Nanobody variants against a bacterial FeS cluster biogenesis domain-containing protein

Target, an FeS cluster biogenesis domain-containing protein: MDIQIKSSRSVLATDSAVKKLVELKAEESNEDSFLRMGVKPGGCSGLSYEMFFDTERLQNDVFESYDGVDIGIDSQSLEHIKGSTLDYKEGLMETGFSIDNPNATRTCGCGDSFS

Starting nanobody (numbered sequentially, not by an antibody scheme): EVQLVESGGGLVQPGGSLRLSCAASGFTFSDYAMSWVRQAPGKGLEWIGRILRKGTKEYNPSLESLVTISRDNSKNTLYLQMNSLRAEDTATYYCARILKLSVNHFDLHGLDVWGQGTTVTVSS

A model of the two together, with the target as the first chain:
């Protein structure tokens, strides 16, 4: 139970994002895999999002469970992406995951980096 | 030693078809997603697509109608079938191993081991 009262999850994932992640996870040979969401230095705005399937759960990771997939966030990345919404878009102009990050003051035109 | 070796390139006429192979050794092939990438003369690298461990495929939308990726885990081999080839498909074709399966960077992210490439020339 979350006594500290997160009135919301650390990161939200839309139904479309969860559906796509479950689809990708179903192709993983390791049922323990989860989506790691994080940031690293780089990109046009100073920090770059990094999202990949991982199996290594670290001591201070924060996990959010969705129907069919877990999302894990390392402790250093959490302060940068907490409160973000992960979405998945399908369209002629753009197909892929996108992140709406309330902590970002500037986002690169492609949406892959922020500051 | 981890190794990827592409084969099957060569000269093909426009409209033709060609199947490339990528032989893997030195690692457990079935544990890894795999990718195909190409480089036309004088141009940058262009991601073609990837195939996940259990066979799900994802393609560069601009190439999806021209290519099919497959794998045979019992032979440690990755394949690229190309159809209706055009002169612009002339390139060196590389296979690569995906170390971490990214969901937001489909192109060249996460590729740790590359083959030396096999050259395809589409010409009359």
């Amino acid at each position: 139970m979350d006594i500290q009262i997160k009135s919301s999850r650390s990161v939200l994932a839309t139904d479309s994002a969860v559906k796509k992640l479950v689809e990708l996870k179903a192709e993983e040979s390791n049922e323990d895999s989860f989506l790691r969401m994080g940031v690293k230095p780089g990109g046009c705005s100073g920090l770059s999002y990094e999202m990949f399937f991982d199996t290594e759960r670290l001591q201070n990771d924060v996990f959010e469970s969705y129907d069919g997939v877990d999302i894990g966030i390392d402790s250093q990345s959490l302060e940068h992406i907490k409160g973000s919404t992960l979405d998945y878009k399908e369209g002629l102009m753009e197909t892929g995951f996108s992140i709406d990050n309330p902590n970002a003051t500037r986002t690169c035109g492609c949406g892959d980096s922020f500051s | 030693e981890v190794q990827l070796v592409e084969s099957g390139g060569g000269l093909v006429q426009p409209g033709g078809s060609l199947r490339l192979s990528c032989a893997a050794s030195g690692f457990t092939f079935s544990d890894y997603a795999m990718s195909w990438v190409r480089q036309a003369p004088g141009k940058g690298l262009e991601w073609i697509g990837r195939i996940l461990r259990k066979g799900t495929k994802e393609y560069n939308p601009s190439l999806e109608s021209l290519v099919t990726i497959s794998r045979d885990n019992s032979k440690n081999t990755l394949y690229l079938q190309m159809n209706s080839l055009r002169a612009e498909d002339t390139a060196t074709y590389y296979c690569a191993r995906i170390l971490k399966l990214s969901v937001n960077h489909f192109d060249l992210h996460g590729l740790d081991v590359w083959g030396q490439g096999t050259t395809v020339t589409v010409s009359s």

All structures and binding outcomes here were computed predictions, and none was measured in an experiment.

1. The first trial made R53T in CDR2 of the starting nanobody, where Arg53 rested against target Glu28. The mutation was predicted to be tolerated, with no real change in rank. Thr53 formed a hydrogen bond to the backbone of target Glu27, which may have made up for the packing lost with the long arginine. The starting design remained the reference, the best design so far and the basis of the next trial.

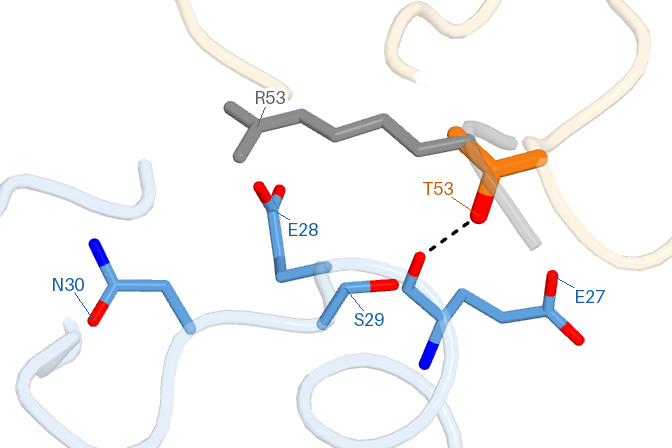
R53T near target Glu27, Glu28 and Ser29, with the old side chain in gray, the new one in orange and target residues in blue. In every panel, a dashed line is a polar contact in that particular model; the discussion ignores those that don't recur across predictions.

2. R53E was combined with K100I in CDR3. Binder Arg53 contacted target Glu28, while Lys100 lay against target Phe52 and formed a salt bridge with target Asp54. The pair ranked far worse and was dropped. The variant could not be placed reliably on the target. Charge was a plausible cause, since one mutation put an acid beside a glutamate and the other removed the positive partner of an aspartate, but their effects could not be separated.

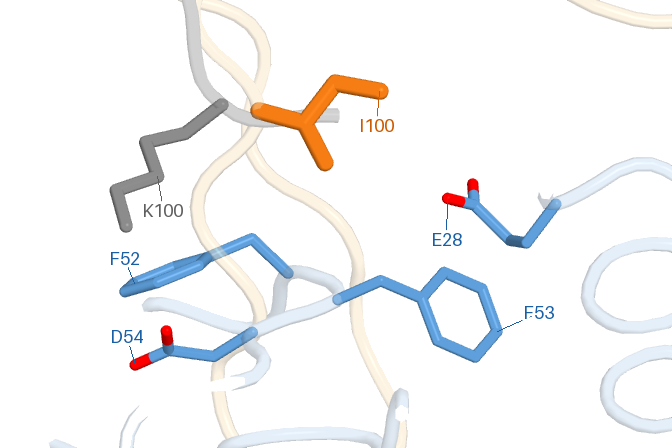
K100I superimposed on the earlier design's pose, near target Phe52, Phe53 and Asp54.

3. This trial paired E58D in CDR2 with V103A in CDR3. Binder Glu58 only grazed target Lys20 and Leu24. Val103 sat among target Leu35, Met51, Phe53 and Phe97, its backbone hydrogen-bonded to that of Met51. The variant ranked level with the reference, which was retained. Asp58 made no lasting contact. Ala103 kept the backbone bond and still touched Met51 and Phe97, and binder Lys54 gained a hydrogen bond to the backbone of target Ala26. A smaller nonpolar side chain at 103 seemed acceptable while the backbone pairing held.

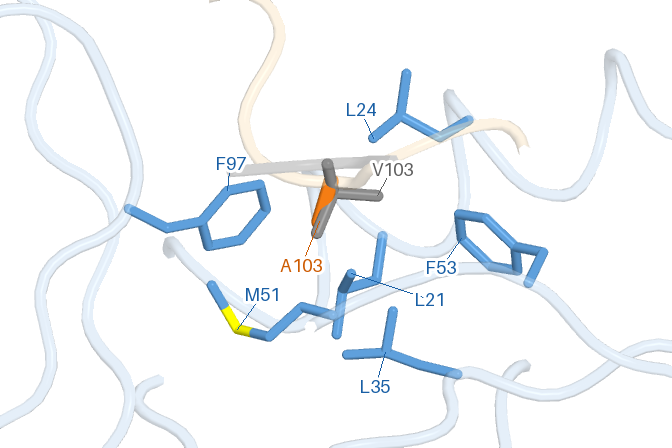
V103A among target Leu35, Met51, Phe53 and Phe97.

4. V103F put an aromatic ring in place of the binder valine that contacted target Leu35, Met51, Phe53 and Phe97. It was predicted to impair binding severely and was not kept. No dependable bound arrangement emerged. Phenylalanine matched the hydrophobic character of this patch, so the likely problem was its bulk and rigidity, which could have pushed the CDR3 backbone away from Met51.

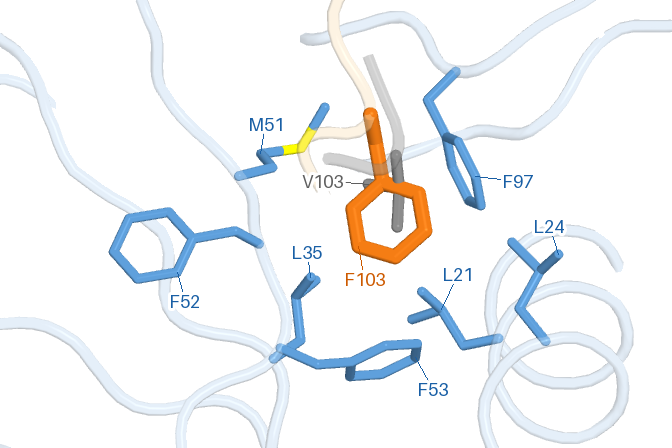
V103F with target Leu35, Met51, Phe53 and Phe97 around it.

5. V103L and F106Y were made together in CDR3. Binder Val103 occupied the hydrophobic patch around target Met51, whereas Phe106 had no persistent partner on the target. The combination was predicted to improve binding and became the reference. Leu103 kept the backbone bond to Met51 and the packing with target Leu35, Met51 and Phe97, and it reached target Leu21 in place of Phe53. Tyr106 still made no steady contact. Elsewhere, binder Lys54 gained a hydrogen bond to the backbone of target Ala26, and binder His109 gained one to target Glu50. The longer, flexible leucine plausibly filled the pocket better, although neither mutation was tested alone.

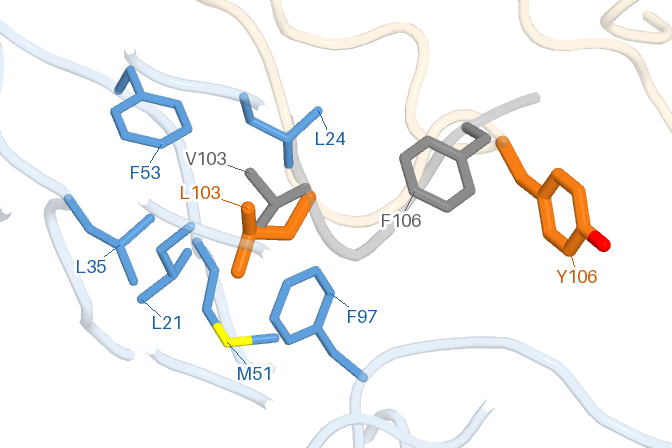
V103L and F106Y, shown with target Leu21, Leu35, Met51 and Phe97.

6. L101D and S102N changed adjacent CDR3 residues. Binder Leu101 leaned on target Glu28 and Phe53 and shared a backbone hydrogen bond with Phe53, while Ser102 bonded to the backbone of target Met51. Together the mutations were expected to hurt greatly, and both were discarded. The modelled complex was too uncertain to give contacts. Aspartate may have been poorly suited to a place between an aromatic ring and a glutamate, and asparagine may have been too long to reproduce the serine's bond.

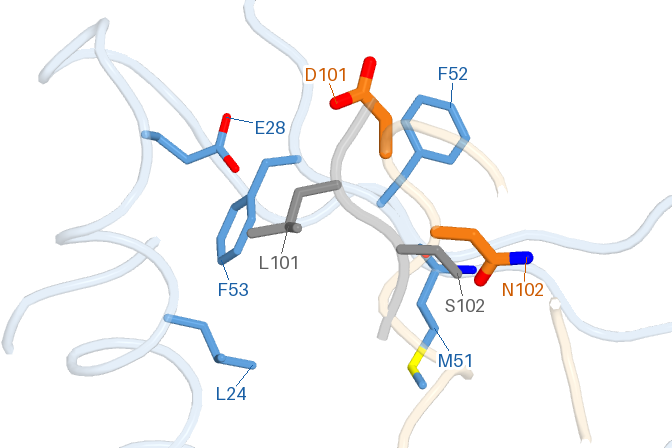
L101D and S102N beside target Glu28, Met51 and Phe53.

7. L103W replaced the binder leucine that nestled against target Leu21, Leu35, Met51 and Phe97. The variant ranked far worse, so Leu103 stayed. It had no well-defined position on the target. Taken with V103F, the result suggested that the pocket had room for an aliphatic side chain but not for an aromatic one.

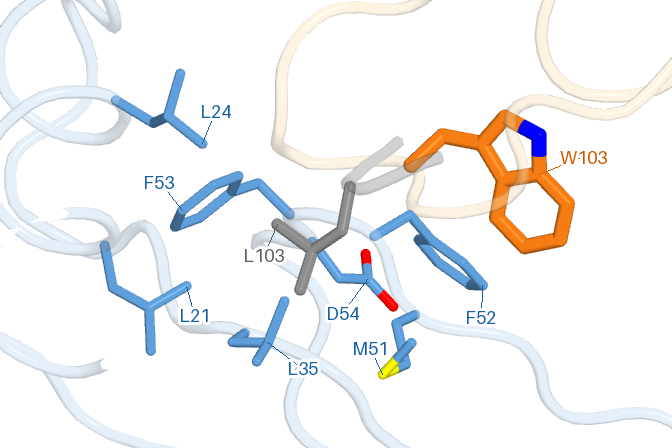
L103W overlaid on the earlier design's pose, among target Leu21, Leu35, Met51 and Phe53.

8. G55L in CDR2 was tried with L103N. Binder Gly55 made only glancing contact with target Glu27, and Leu103 filled the hydrophobic pocket. This pair was predicted to be highly damaging and was set aside. No reliable binding mode was found. Asparagine is close to leucine in size, but burying its amide among nonpolar residues would probably be costly. Replacing glycine could also have strained CDR2, and the trial did not distinguish these explanations.

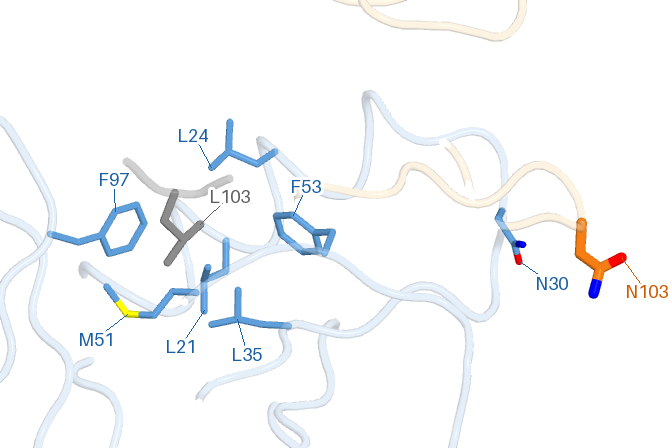
L103N placed on the earlier design's pose, with target Leu21, Leu35, Met51 and Phe97.

9. N104R altered a CDR3 asparagine that, in the reference, just brushed target Asp112. The predicted effect was neutral, and the mutation was not carried forward. Arg104 lay against target Met51 and Asp112 and formed a salt bridge with the latter. However, binder Arg53 lost its hydrogen bond to the backbone of target Glu28, and binder His109 lost its bond to target Glu50. The gains and losses may have cancelled.

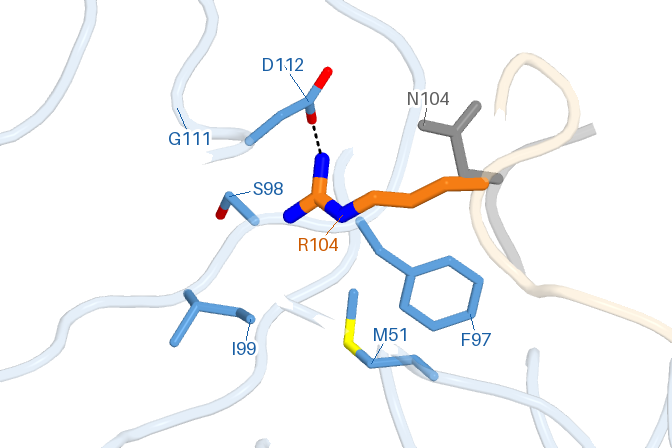
N104R near target Met51, Phe97 and Asp112.

10. K54L was made in CDR2. Binder Lys54 hydrogen-bonded to the backbone of target Ala26, and it both packed against target Glu27 and bonded to it through its own backbone. The mutation was predicted to be advantageous and entered the reference. Leu54 kept both interactions with Glu27 and gave up the bond to Ala26. The contacts alone did not explain the gain. Possibly the lysine's bond was worth little in competition with water, and leucine covered this part of the target helix at a lower desolvation cost.

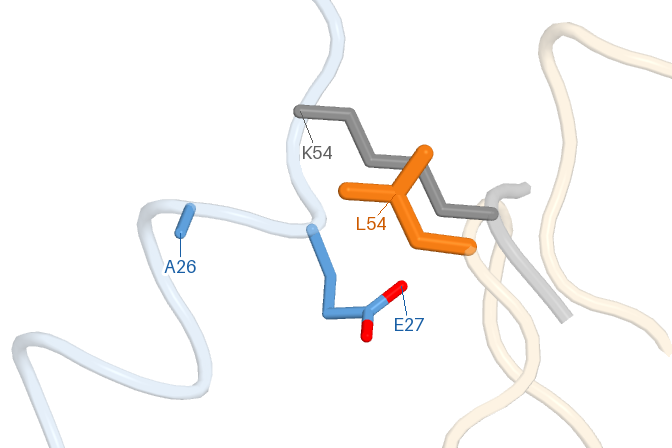
K54L next to target Ala26 and Glu27.

11. K100D and N104L were introduced together. In the reference, binder Lys100 rested on target Phe52, and Asn104 lightly touched target Tyr49 and Met51. Predicted binding was greatly impaired, and the reference stood. The variant's placement was too doubtful for its contacts to be read. Asp100 would have shortened the side chain lying on Phe52 and brought a negative charge near target Asp54, but this trial alone could not assign the loss to either mutation.

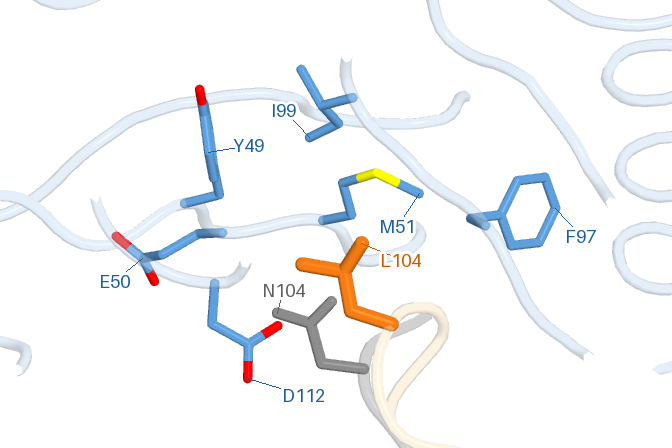
N104L with target Tyr49, Met51, Phe97 and Asp112.

12. N104L was then made alone, replacing the binder asparagine at the edge of target Tyr49 and Met51. It ranked worse and was rejected. Leu104 packed against target Tyr49, Glu50, Met51 and Phe97, so wider contact did not translate into a better rank. Since arginine had been tolerated, the position may have preferred a polar side chain. The loss was smaller than in trial 11, which suggested that K100D had done additional harm there.

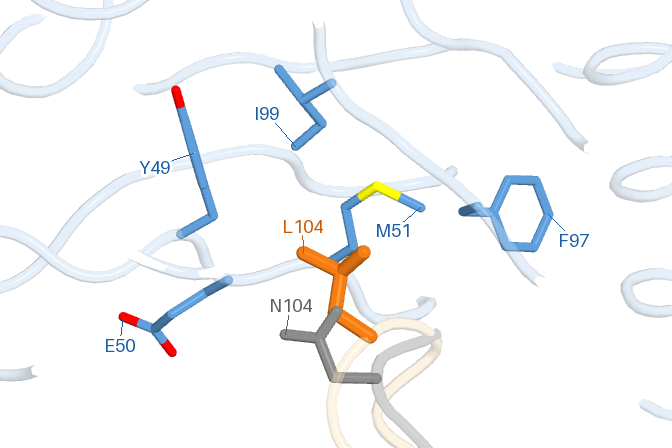
N104L beside target Tyr49, Glu50, Met51 and Phe97.

13. L103T exchanged the binder leucine in contact with target Leu21, Leu35, Met51 and Phe97 for threonine. The mutation was expected to hurt badly and was not adopted. No trustworthy complex was obtained. Size seemed an unlikely cause, because the similarly shaped valine and the smaller alanine had both been accommodated earlier. More probably, the hydroxyl group lacked a partner in the nonpolar pocket.

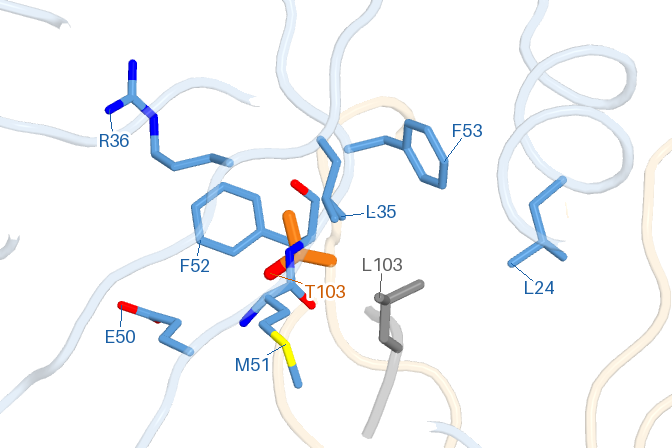
L103T superimposed on the earlier design's pose, near target Leu35, Met51 and Phe53.

14. L54Y and G55L changed neighbouring CDR2 residues. Binder Leu54 lay against target Glu27 and bonded to it through the backbone, while Gly55 only skimmed it. The variant ranked far worse, leaving the reference unchanged. Tyr54 kept the leucine's interactions, and Leu55 had no stable contact. Binder Lys100 even gained a salt bridge with target Asp54, and binder Tyr106 met target Asp112, so the contacts did not account for the loss. Glycine can adopt backbone angles that are unfavorable for leucine, and CDR2 may have needed them. Both variants containing G55L had fared very poorly, but each carried another mutation.

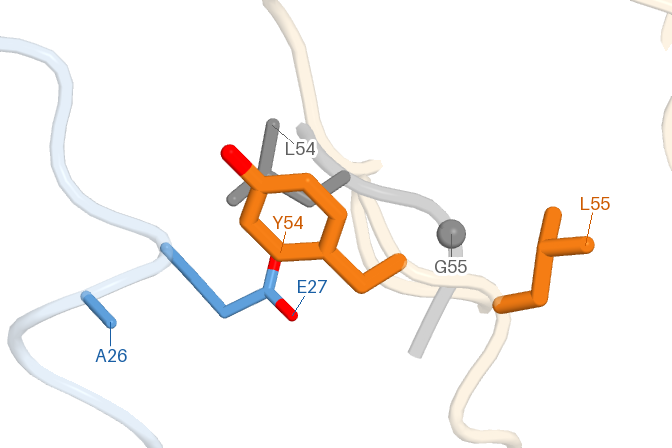
L54Y and G55L alongside target Ala26 and Glu27.

15. H105P replaced a CDR3 histidine that had only marginal contact with target Thr95. The mutation was expected to help, and this variant became the reference. Pro105 made no sustained contact with the target, so any benefit was probably indirect. Proline restricts the backbone and may have helped hold the preceding CDR3 residues in their bound shape.

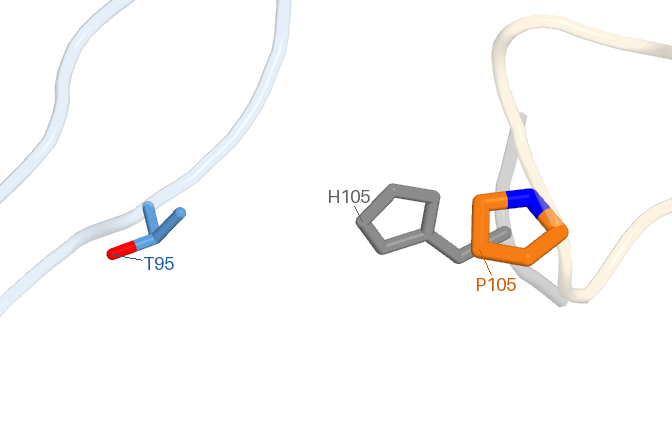
H105P near target Thr95.

16. L101I swapped in an isomer of the binder leucine that packed against target Phe53 and paired with its backbone. It was predicted to be tolerated, ranking about the same, and Leu101 was retained. Ile101 preserved both interactions and also touched target Glu27 and Glu28, while binder Lys100 gained a salt bridge with target Asp54. Either hydrophobic side chain appeared adequate, and the extra contacts brought no clear advantage.

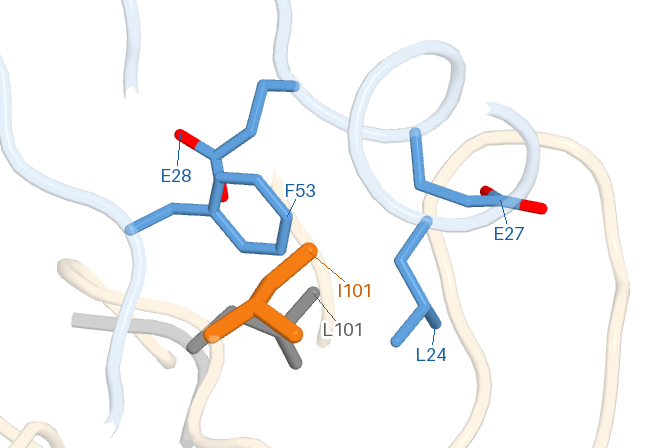
L101I with target Glu27, Glu28 and Phe53.

The best design overall was the reference from trial 15. It carried K54L, V103L, H105P and F106Y, ranked far better than the start and had a confidently predicted interface.

Final sequence: EVQLVESGGGLVQPGGSLRLSCAASGFTFSDYAMSWVRQAPGKGLEWIGRILRLGTKEYNPSLESLVTISRDNSKNTLYLQMNSLRAEDTATYYCARILKLSLNPYDLHGLDVWGQGTTVTVSS

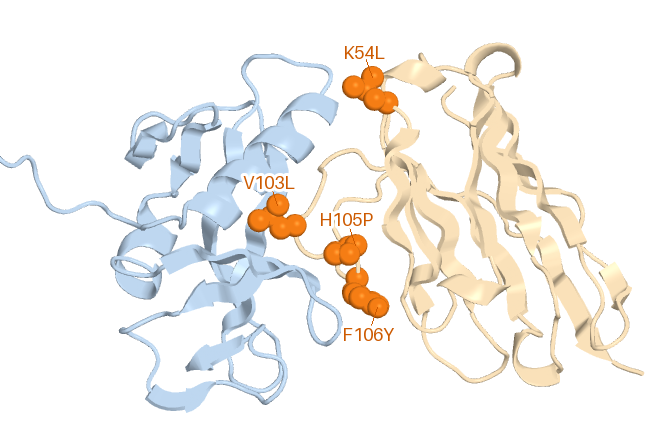
The whole final complex, with the target in pale blue, the binder in pale orange and the side chains that differ from the start as orange spheres.

The predictions favored a binder whose CDR3 ran along the target strand from Met51 to Asp54. Binder residues 101 and 103 paired their backbones with target Phe53 and Met51, and Ser102 added a hydrogen bond to the Met51 backbone. The clearest side-chain preference was for a small or medium aliphatic residue at binder position 103, where the best design placed leucine against target Leu21, Leu35, Met51 and Phe97. Position 101 accepted leucine or isoleucine. Lysine appeared to suit position 100, lying on target Phe52, although its salt bridge to Asp54 came and went and was absent from the final design. Further along CDR3, the predictions favored asparagine or arginine at 104 and proline at 105, and binder His109 ended up hydrogen-bonded to target Lys40.

CDR2 supplied the other part of the interface, with binder Leu52, Arg53, Leu54 and Thr56 gathered around target Glu27. Leucine was preferred to lysine at 54, and threonine could stand in for arginine at 53.

The predictions argued most directly against aromatic or polar residues at binder position 103 and against leucine at 104. On the weaker evidence of paired mutations, they also favored keeping Gly55, Lys100 and Ser102, and avoiding acidic residues at binder positions 53, 100 and 101, close to target Glu28 and Asp54.